Editing a minibinder against an SGNH hydrolase-type esterase domain-containing protein

Target sequence: MLMKIRRSCFPGVTVTMLLLVFHTANGQQTNWDSTARPDVYAPRVGLMKTFRHSRKDIVFLGNSITFWAEWSEFLENRHVKNRGIPGDNSFGVLERLGEVTNGKPAKIFVMIGINDLARNIPAEILLKNFQRIVRRIKTESPDTRIYLQTLLPTNDSFHKMTNHCNKDAVIRDVNLGLDQLAKDEKVSFVDLYSHFADEKGKLKKELTWDGVHLTAEGYLLWAAVLKRGKYLR

Starting minibinder: MIDFDKLSKSEKLREQDRQFEAAIQKAQQAFDELRKEGGEDDDDEEQAEFVVFVFKRIDDDDPDADFEAYYEEWRKSKKK

In silico complex, binder last:
Amino acid sequence: MLMKIRRSCFPGVTVTMLLLVFHTANGQQTNWDSTARPDVYAPRVGLMKTFRHSRKDIVFLGNSITFWAEWSEFLENRHVKNRGIPGDNSFGVLERLGEVTNGKPAKIFVMIGINDLARNIPAEILLKNFQRIVRRIKTESPDTRIYLQTLLPTNDSFHKMTNHCNKDAVIRDVNLGLDQLAKDEKVSFVDLYSHFADEKGKLKKELTWDGVHLTAEGYLLWAAVLKRGKYLR
Amino acid sequence: MIDFDKLSKSEKLREQDRQFEAAIQKAQQAFDELRKEGGEDDDDEEQAEFVVFVFKRIDDDDPDADFEAYYEEWRKSKKK
């Protein structure tokens, strides 16, 4: 979607604006910040760098929703590796992606973006970051099968996670864009959203405990979708 | 400046990633400063719209992106 940005850096962008010697004029707190990371980011990445890699690995890459699952035990496969970081967003995944791609894994399942949306990162920027993730994996680990998983619905009836649970329309827009991106990039698309949503488009109450994070039933459904789709074989 | 054409494909993508993130920050800064110069209140939704507007229009042959021109074009597109 974005225009091709090719050849040489963005020198005109940098020079033009820096010469105006602008400083922060006010204390607006609501601007999204592509460099922000959760407190646990650096220690989690540090731990991940100590792990051995295998070309047989099936990597689940994402945020807290990925983090909370005991994937290798749950899927009964020692090659399934957890690369979830609570609070992470698509910029954070890009920054640490080399740790995953250096291992040349067999498969990478990506679920990221609800924290982006909760911080008001535009859907178009999030979708561009998905494209960047896919292209980095293809280049750094060309034999890896890539699976783009939809964002899940949320449920605001728990009165928790307010900034995550007020994004229904933009979640659907991102999921449409993910479907198209998967087609354009010739990678796999995994529709979880339609299985997790009730008739009002809300995360089914039995699948969540705060409107965002999953119960055991939620993880069982996730595994069932993956097995039915043959994505794990 | 690094000679981009001599980079490996992986190095090119990582450099493009760094440039993209830097450009986001510069576009946000430009919006805030141009908005202040025009005497208008800050608006986070409009800042995000402007950033998206810019990135839809950046040409790979335009190393001297003119955020002031993009801001004026965006502002005109908001009028009815």

Every structure and binding effect described here is predicted by computation, not measured.

1. Q: The binder's Glu21, in helix 1, rests against target Phe91 and forms a salt bridge with Arg132. If the starting design acquires E21Q, which way does predicted binding move? A: Upward, and this candidate becomes the incumbent. The pose shifts, and Gln21 hydrogen-bonds to the backbone of target Ser34. Binder Phe20, Val51 and Asp60 gain contacts with target Ile125, Trp32 and Lys128, respectively, which may outweigh the lost salt bridge.

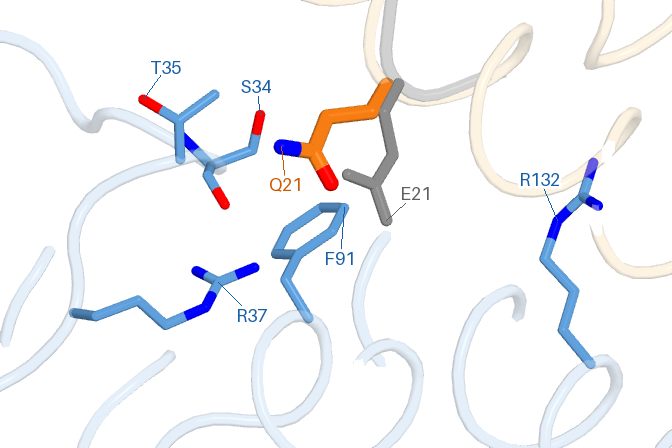
E21Q with target Ser34, Arg37, Phe91 and Arg132; the old side chain is gray, the new one orange and the target's residues blue. Only one of the repeated predictions is pictured each time, with dashes for its possible hydrogen bonds; the text follows the consensus of the predictions, so the two can differ.

2. Q: Binder Leu13 lies against target Arg136 and Thr139, and Val52, in helix 2, against Pro122 and Glu124. How does L13H/V52F compare with the incumbent? A: It is predicted to bind far more weakly, with no reliable placement on the target. Histidine's polarity or phenylalanine's bulk could be responsible.

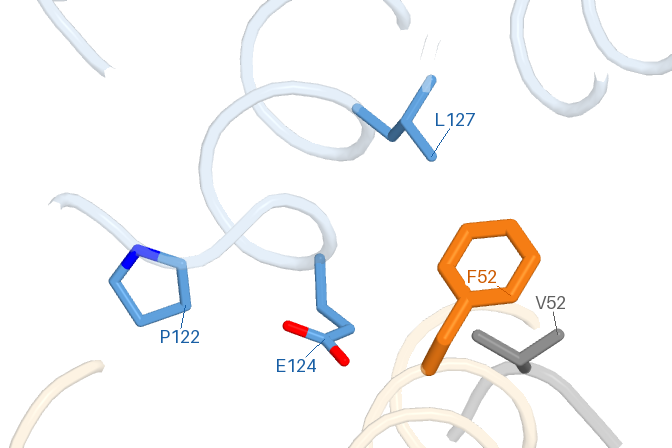
V52F with target Pro122, Glu124 and Leu127.

3. Q: In binder helix 2, Ala48 touches target Pro122, while Phe55 grazes Ile125 and Lys128. Does A48L/F55L give the target a stronger partner? A: No, a much weaker one is predicted, and its position is uncertain. Leucine may crowd the space alanine occupies, but the edits cannot be separated here.

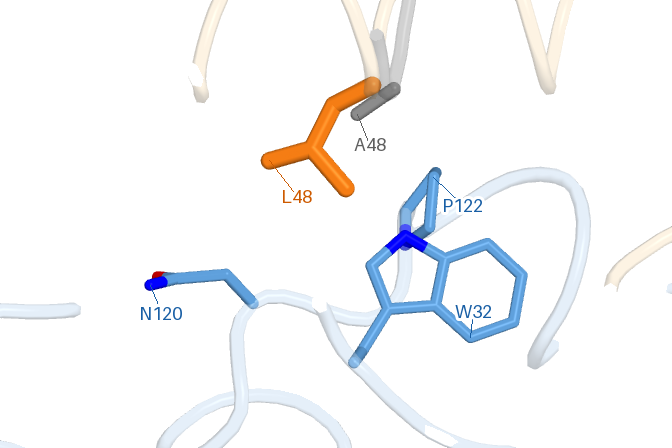
A48L overlaid on the earlier pose, with target Trp32, Asn120 and Pro122.

4. Q: Binder Asp44, near the start of helix 2, contacts target Thr30 and Asn31. Where would D44P take binding? A: Probably nowhere; the prediction is about level, and the incumbent stays. Pro44 keeps the Thr30 contact. As the pose shifts, binder Asp61 forms salt bridges with target Lys128 and Arg132, perhaps offsetting contacts that Asp60 loses there.

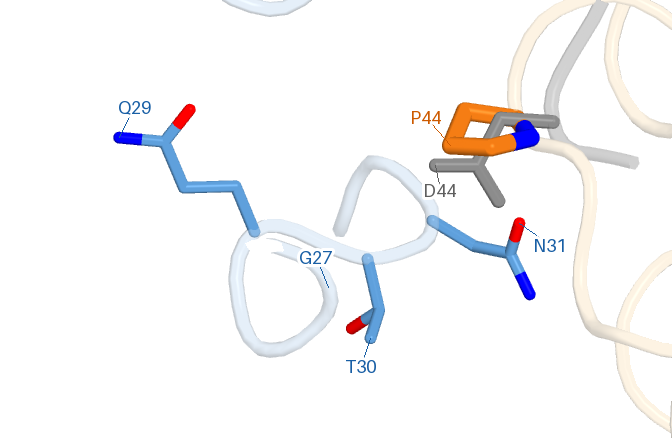
D44P with target Gln29, Thr30 and Asn31.

5. Q: Binder Gln16, in helix 1, only brushes target Arg132, and the terminal Lys80 has no lasting contact. How does Q16S/K80Q bind compared with the incumbent? A: More tightly, by prediction, so both edits are kept. Ser16 hydrogen-bonds to Arg132, including through backbone, while Gln80 stays clear of the target. The short serine is the likelier contributor, though neither edit is tested alone.

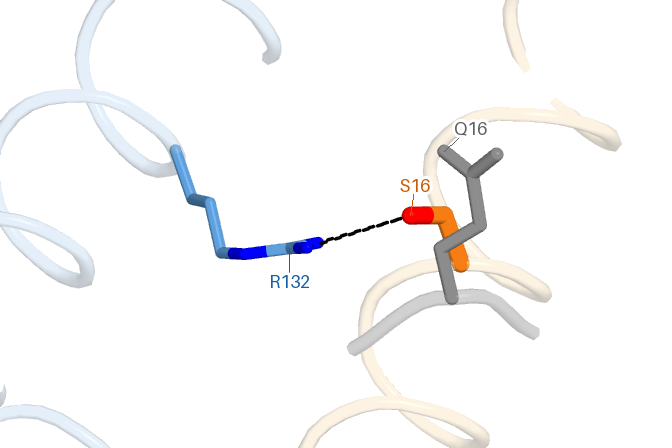
Q16S with target Arg132.

6. Q: Binder Lys9, early in helix 1, leans on target Thr139. Does K9P make a stronger partner? A: No, the predicted binding is about equal, and the edit is not kept. The pose shifts and Pro9 scarcely reaches Thr139, suggesting that this contact contributes little.

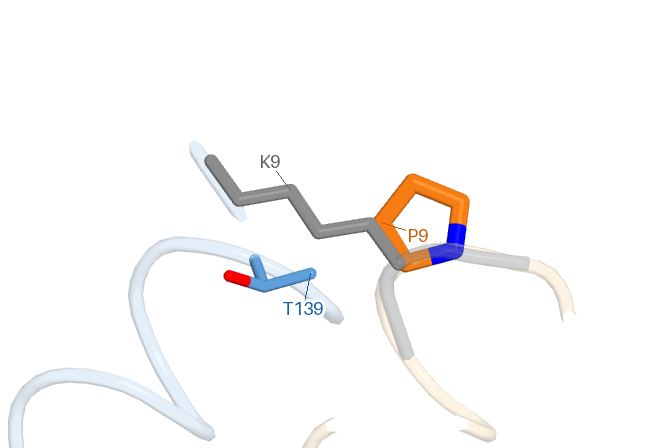
K9P with target Thr139.

7. Q: Binder Gln21 now hydrogen-bonds to target Ser34 and sits against Ser34 and Thr35. Which way does Q21E move binding? A: Downward, the prediction says. In a shifted pose, Glu21 touches target Ser34, Thr35 and Phe91, bonds to the Thr35 backbone and forms a salt bridge with Arg37. These contacts do not explain the loss, but the result agrees with candidate 1: a charge may be costly to shield from water here.

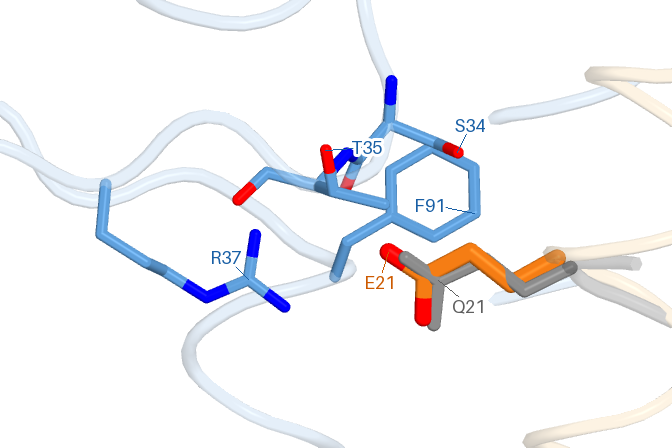
Q21E with target Ser34, Thr35, Arg37 and Phe91.

8. Q: Binder Ser16 hydrogen-bonds to target Arg132, and Phe55 lightly touches Ile125 and Lys128. How does S16D/F55Y compare with the incumbent? A: Its predicted binding is far weaker. Tyr55 sits more firmly against both neighbors, but Asp16 hardly meets Arg132, and the shifted pose costs binder Asp60 its salt bridge to that arginine. Lost polar bonds may matter more than added packing, although either edit could be responsible.

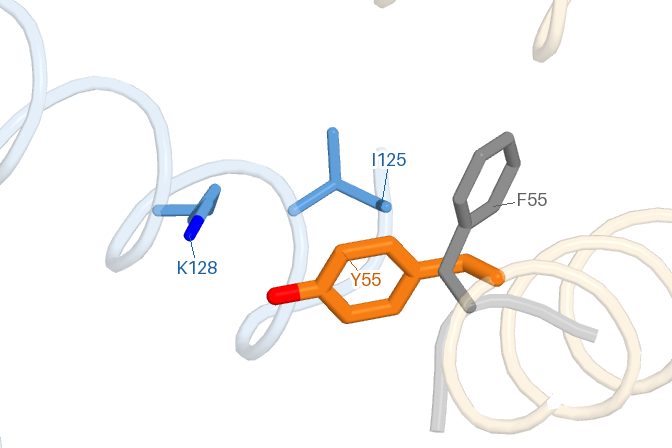
F55Y with target Ile125 and Lys128.

9. Q: In binder helix 1, Gln25 skims target Ser34 and Thr35, and Asp32 skims Asn31. Does Q25D/D32Q offer a stronger partner? A: No, a far weaker one is expected. The pose shifts, and Asp25 hydrogen-bonds to Ser34 but lies near target Asp33, while Gln32 remains marginal. Repulsion between the aspartates is a plausible cause, unproven with paired edits.

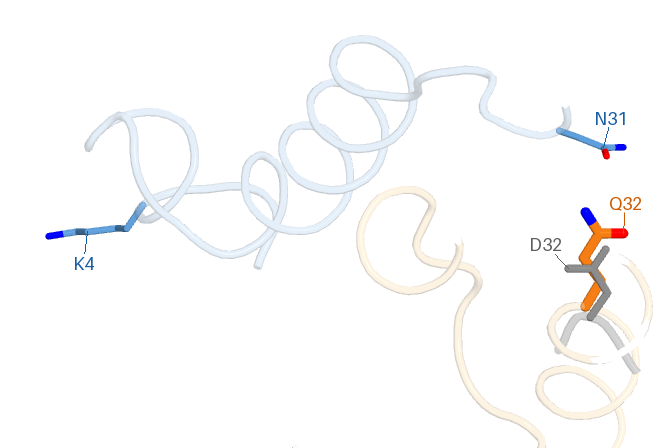
D32Q with target Lys4 and Asn31.

10. Q: Binder Phe55 still makes only glancing contact with target Ile125 and Lys128. What would F55M do to binding? A: Very little, by prediction, and the incumbent remains. Met55 settles against Ile125 in a shifted pose, so a flexible hydrophobic chain can apparently stand in for the ring.

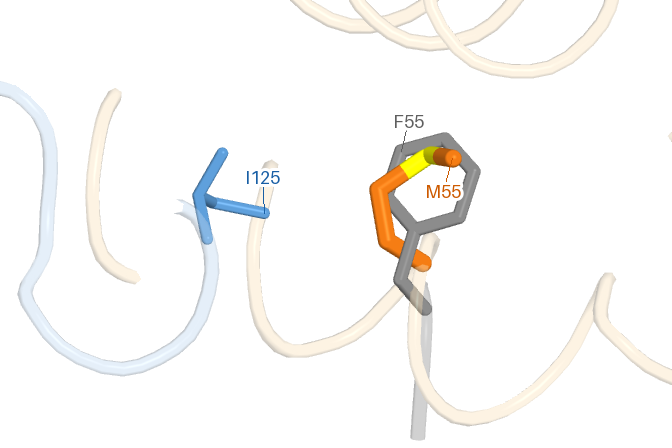
F55M with target Ile125, the old binder overlaid on the new pose.

11. Q: Binder Phe20, in helix 1, nestles against target Ile125, Lys128 and Arg132, while Ala48 just reaches Trp32 and Pro122. How does F20D/A48L bind by comparison? A: Far more weakly in the prediction, which yields no dependable arrangement. Aspartate probably cannot replace the ring's packing, even beside positive residues. However, A48L also appears in candidate 3 and could account for both losses.

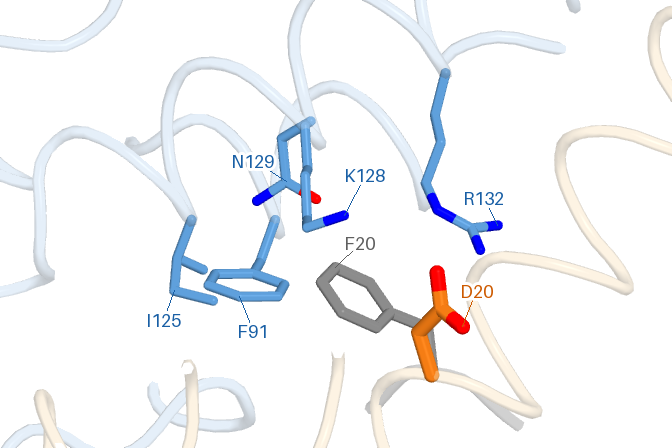
F20D overlaid on the earlier pose, with target Phe91, Ile125, Lys128, Asn129 and Arg132.

12. Q: Binder Val52 rests on target Pro122 and Glu124. Does V52G give the target a stronger partner? A: No, a much weaker one is predicted, with no trustworthy bound structure. Glycine removes the side chain that makes those contacts and may also loosen helix 2.

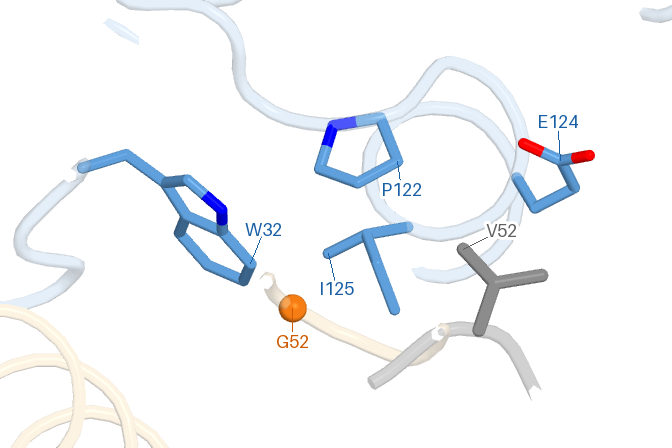
V52G overlaid on the earlier pose, with target Trp32, Pro122, Glu124 and Ile125.

13. Q: With binder Val52 against the same target pair, Pro122 and Glu124, which way does V52M move binding? A: Downward, most likely. Met52 keeps both contacts and adds target Ile125, but the pose shifts. Taken with the glycine and phenylalanine candidates, this suggests a site suited to valine's compact shape.

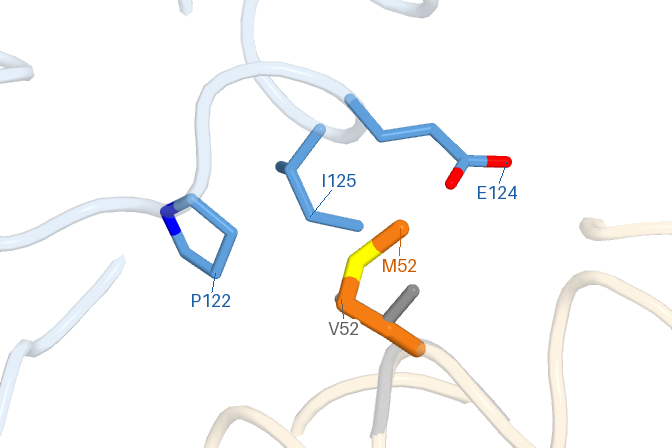
V52M with target Pro122, Glu124 and Ile125, the old binder overlaid on the new pose.

14. Q: Binder Asp44 now touches target Asn31, and Asp62, in a loop, has no persistent contact. How does D44P/D62N compare with the incumbent? A: It is predicted to bind more tightly and becomes the incumbent. The pose shifts, Pro44 only grazes Asn31, and Asn62 stays off the target, so the contacts leave the gain unexplained. D44P alone was neutral, but on an earlier incumbent, so D62N cannot simply take the credit.

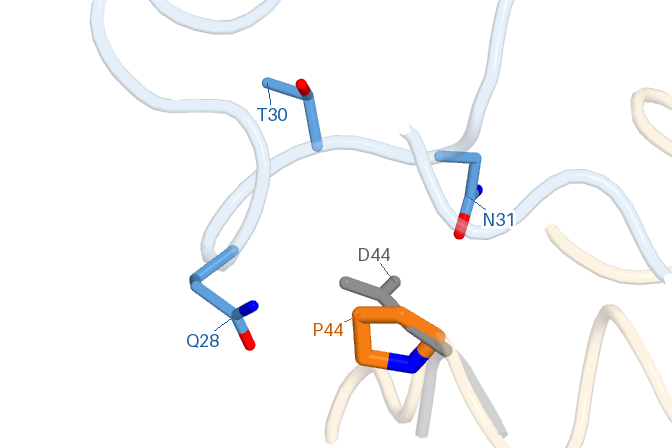
D44P with target Gln28, Thr30 and Asn31.

15. Q: Binder Lys9 contacts target Thr139, while Arg75, in helix 3, has no regular partner on the target. Does K9P/R75K strengthen binding? A: No, the prediction is roughly equivalent, and neither edit is kept. Pro9 again loosens the Thr139 contact, Lys75 stays away, and binder Gln21 loses its packing against target Ser34. Both edited positions seem peripheral.

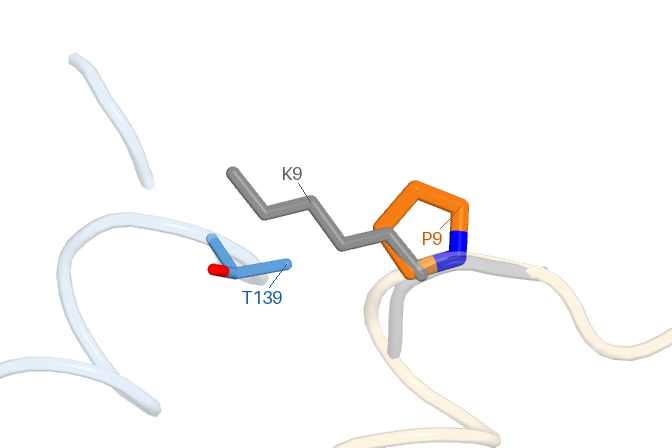
K9P with target Thr139, the old binder overlaid on the new pose.

The best design overall is candidate 14, carrying Q16S/E21Q/D44P/D62N/K80Q. It is predicted to bind far better than the start, with a confidently modelled interface.

Final minibinder: MIDFDKLSKSEKLRESDRQFQAAIQKAQQAFDELRKEGGEDDDPEEQAEFVVFVFKRIDDDNPDADFEAYYEEWRKSKKQ

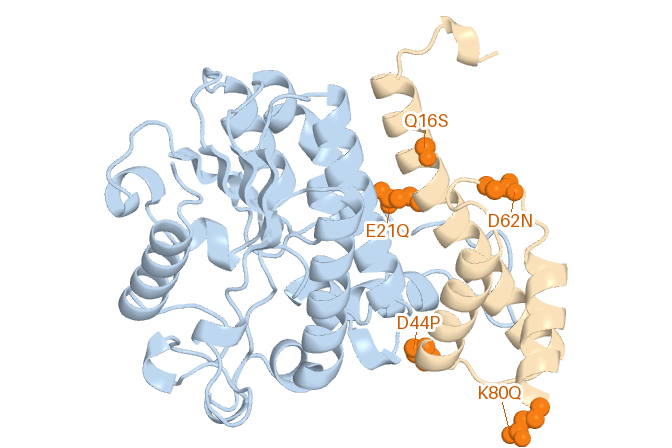
The final complex, with the target pale blue, the binder pale orange and side chains that differ from the start as orange spheres.

For this target, the predictions favor hydrophobic packing flanked by well-placed polar groups. Binder Phe20, Ile24 and Val51 cover target Trp32, Phe91 and Ile125, and Leu13 lies against Arg136 and Thr139. Binder position 52 does best with compact valine against target Pro122 and Glu124, while position 55 accepts phenylalanine or methionine beside Ile125.

The target's positive residues pair with binder acids: Asp17 with Arg132 and Arg136, and Asp60 with Lys128 and Arg132. Binder Ser10 and Arg14 engage target Glu140. Elsewhere the favored design uses neutral hydrogen-bonding residues, with Ser16 at target Arg132, Gln21 at Ser34 and Gln28 at the Trp32 backbone.

The predictions argue against glutamate at binder position 21 and against glycine or methionine at 52. Aspartate at 16, 20 or 25, leucine at 48 and phenylalanine at 52 also warrant caution, though each is seen only alongside another edit. An added salt bridge or contact does not by itself promise better predicted binding.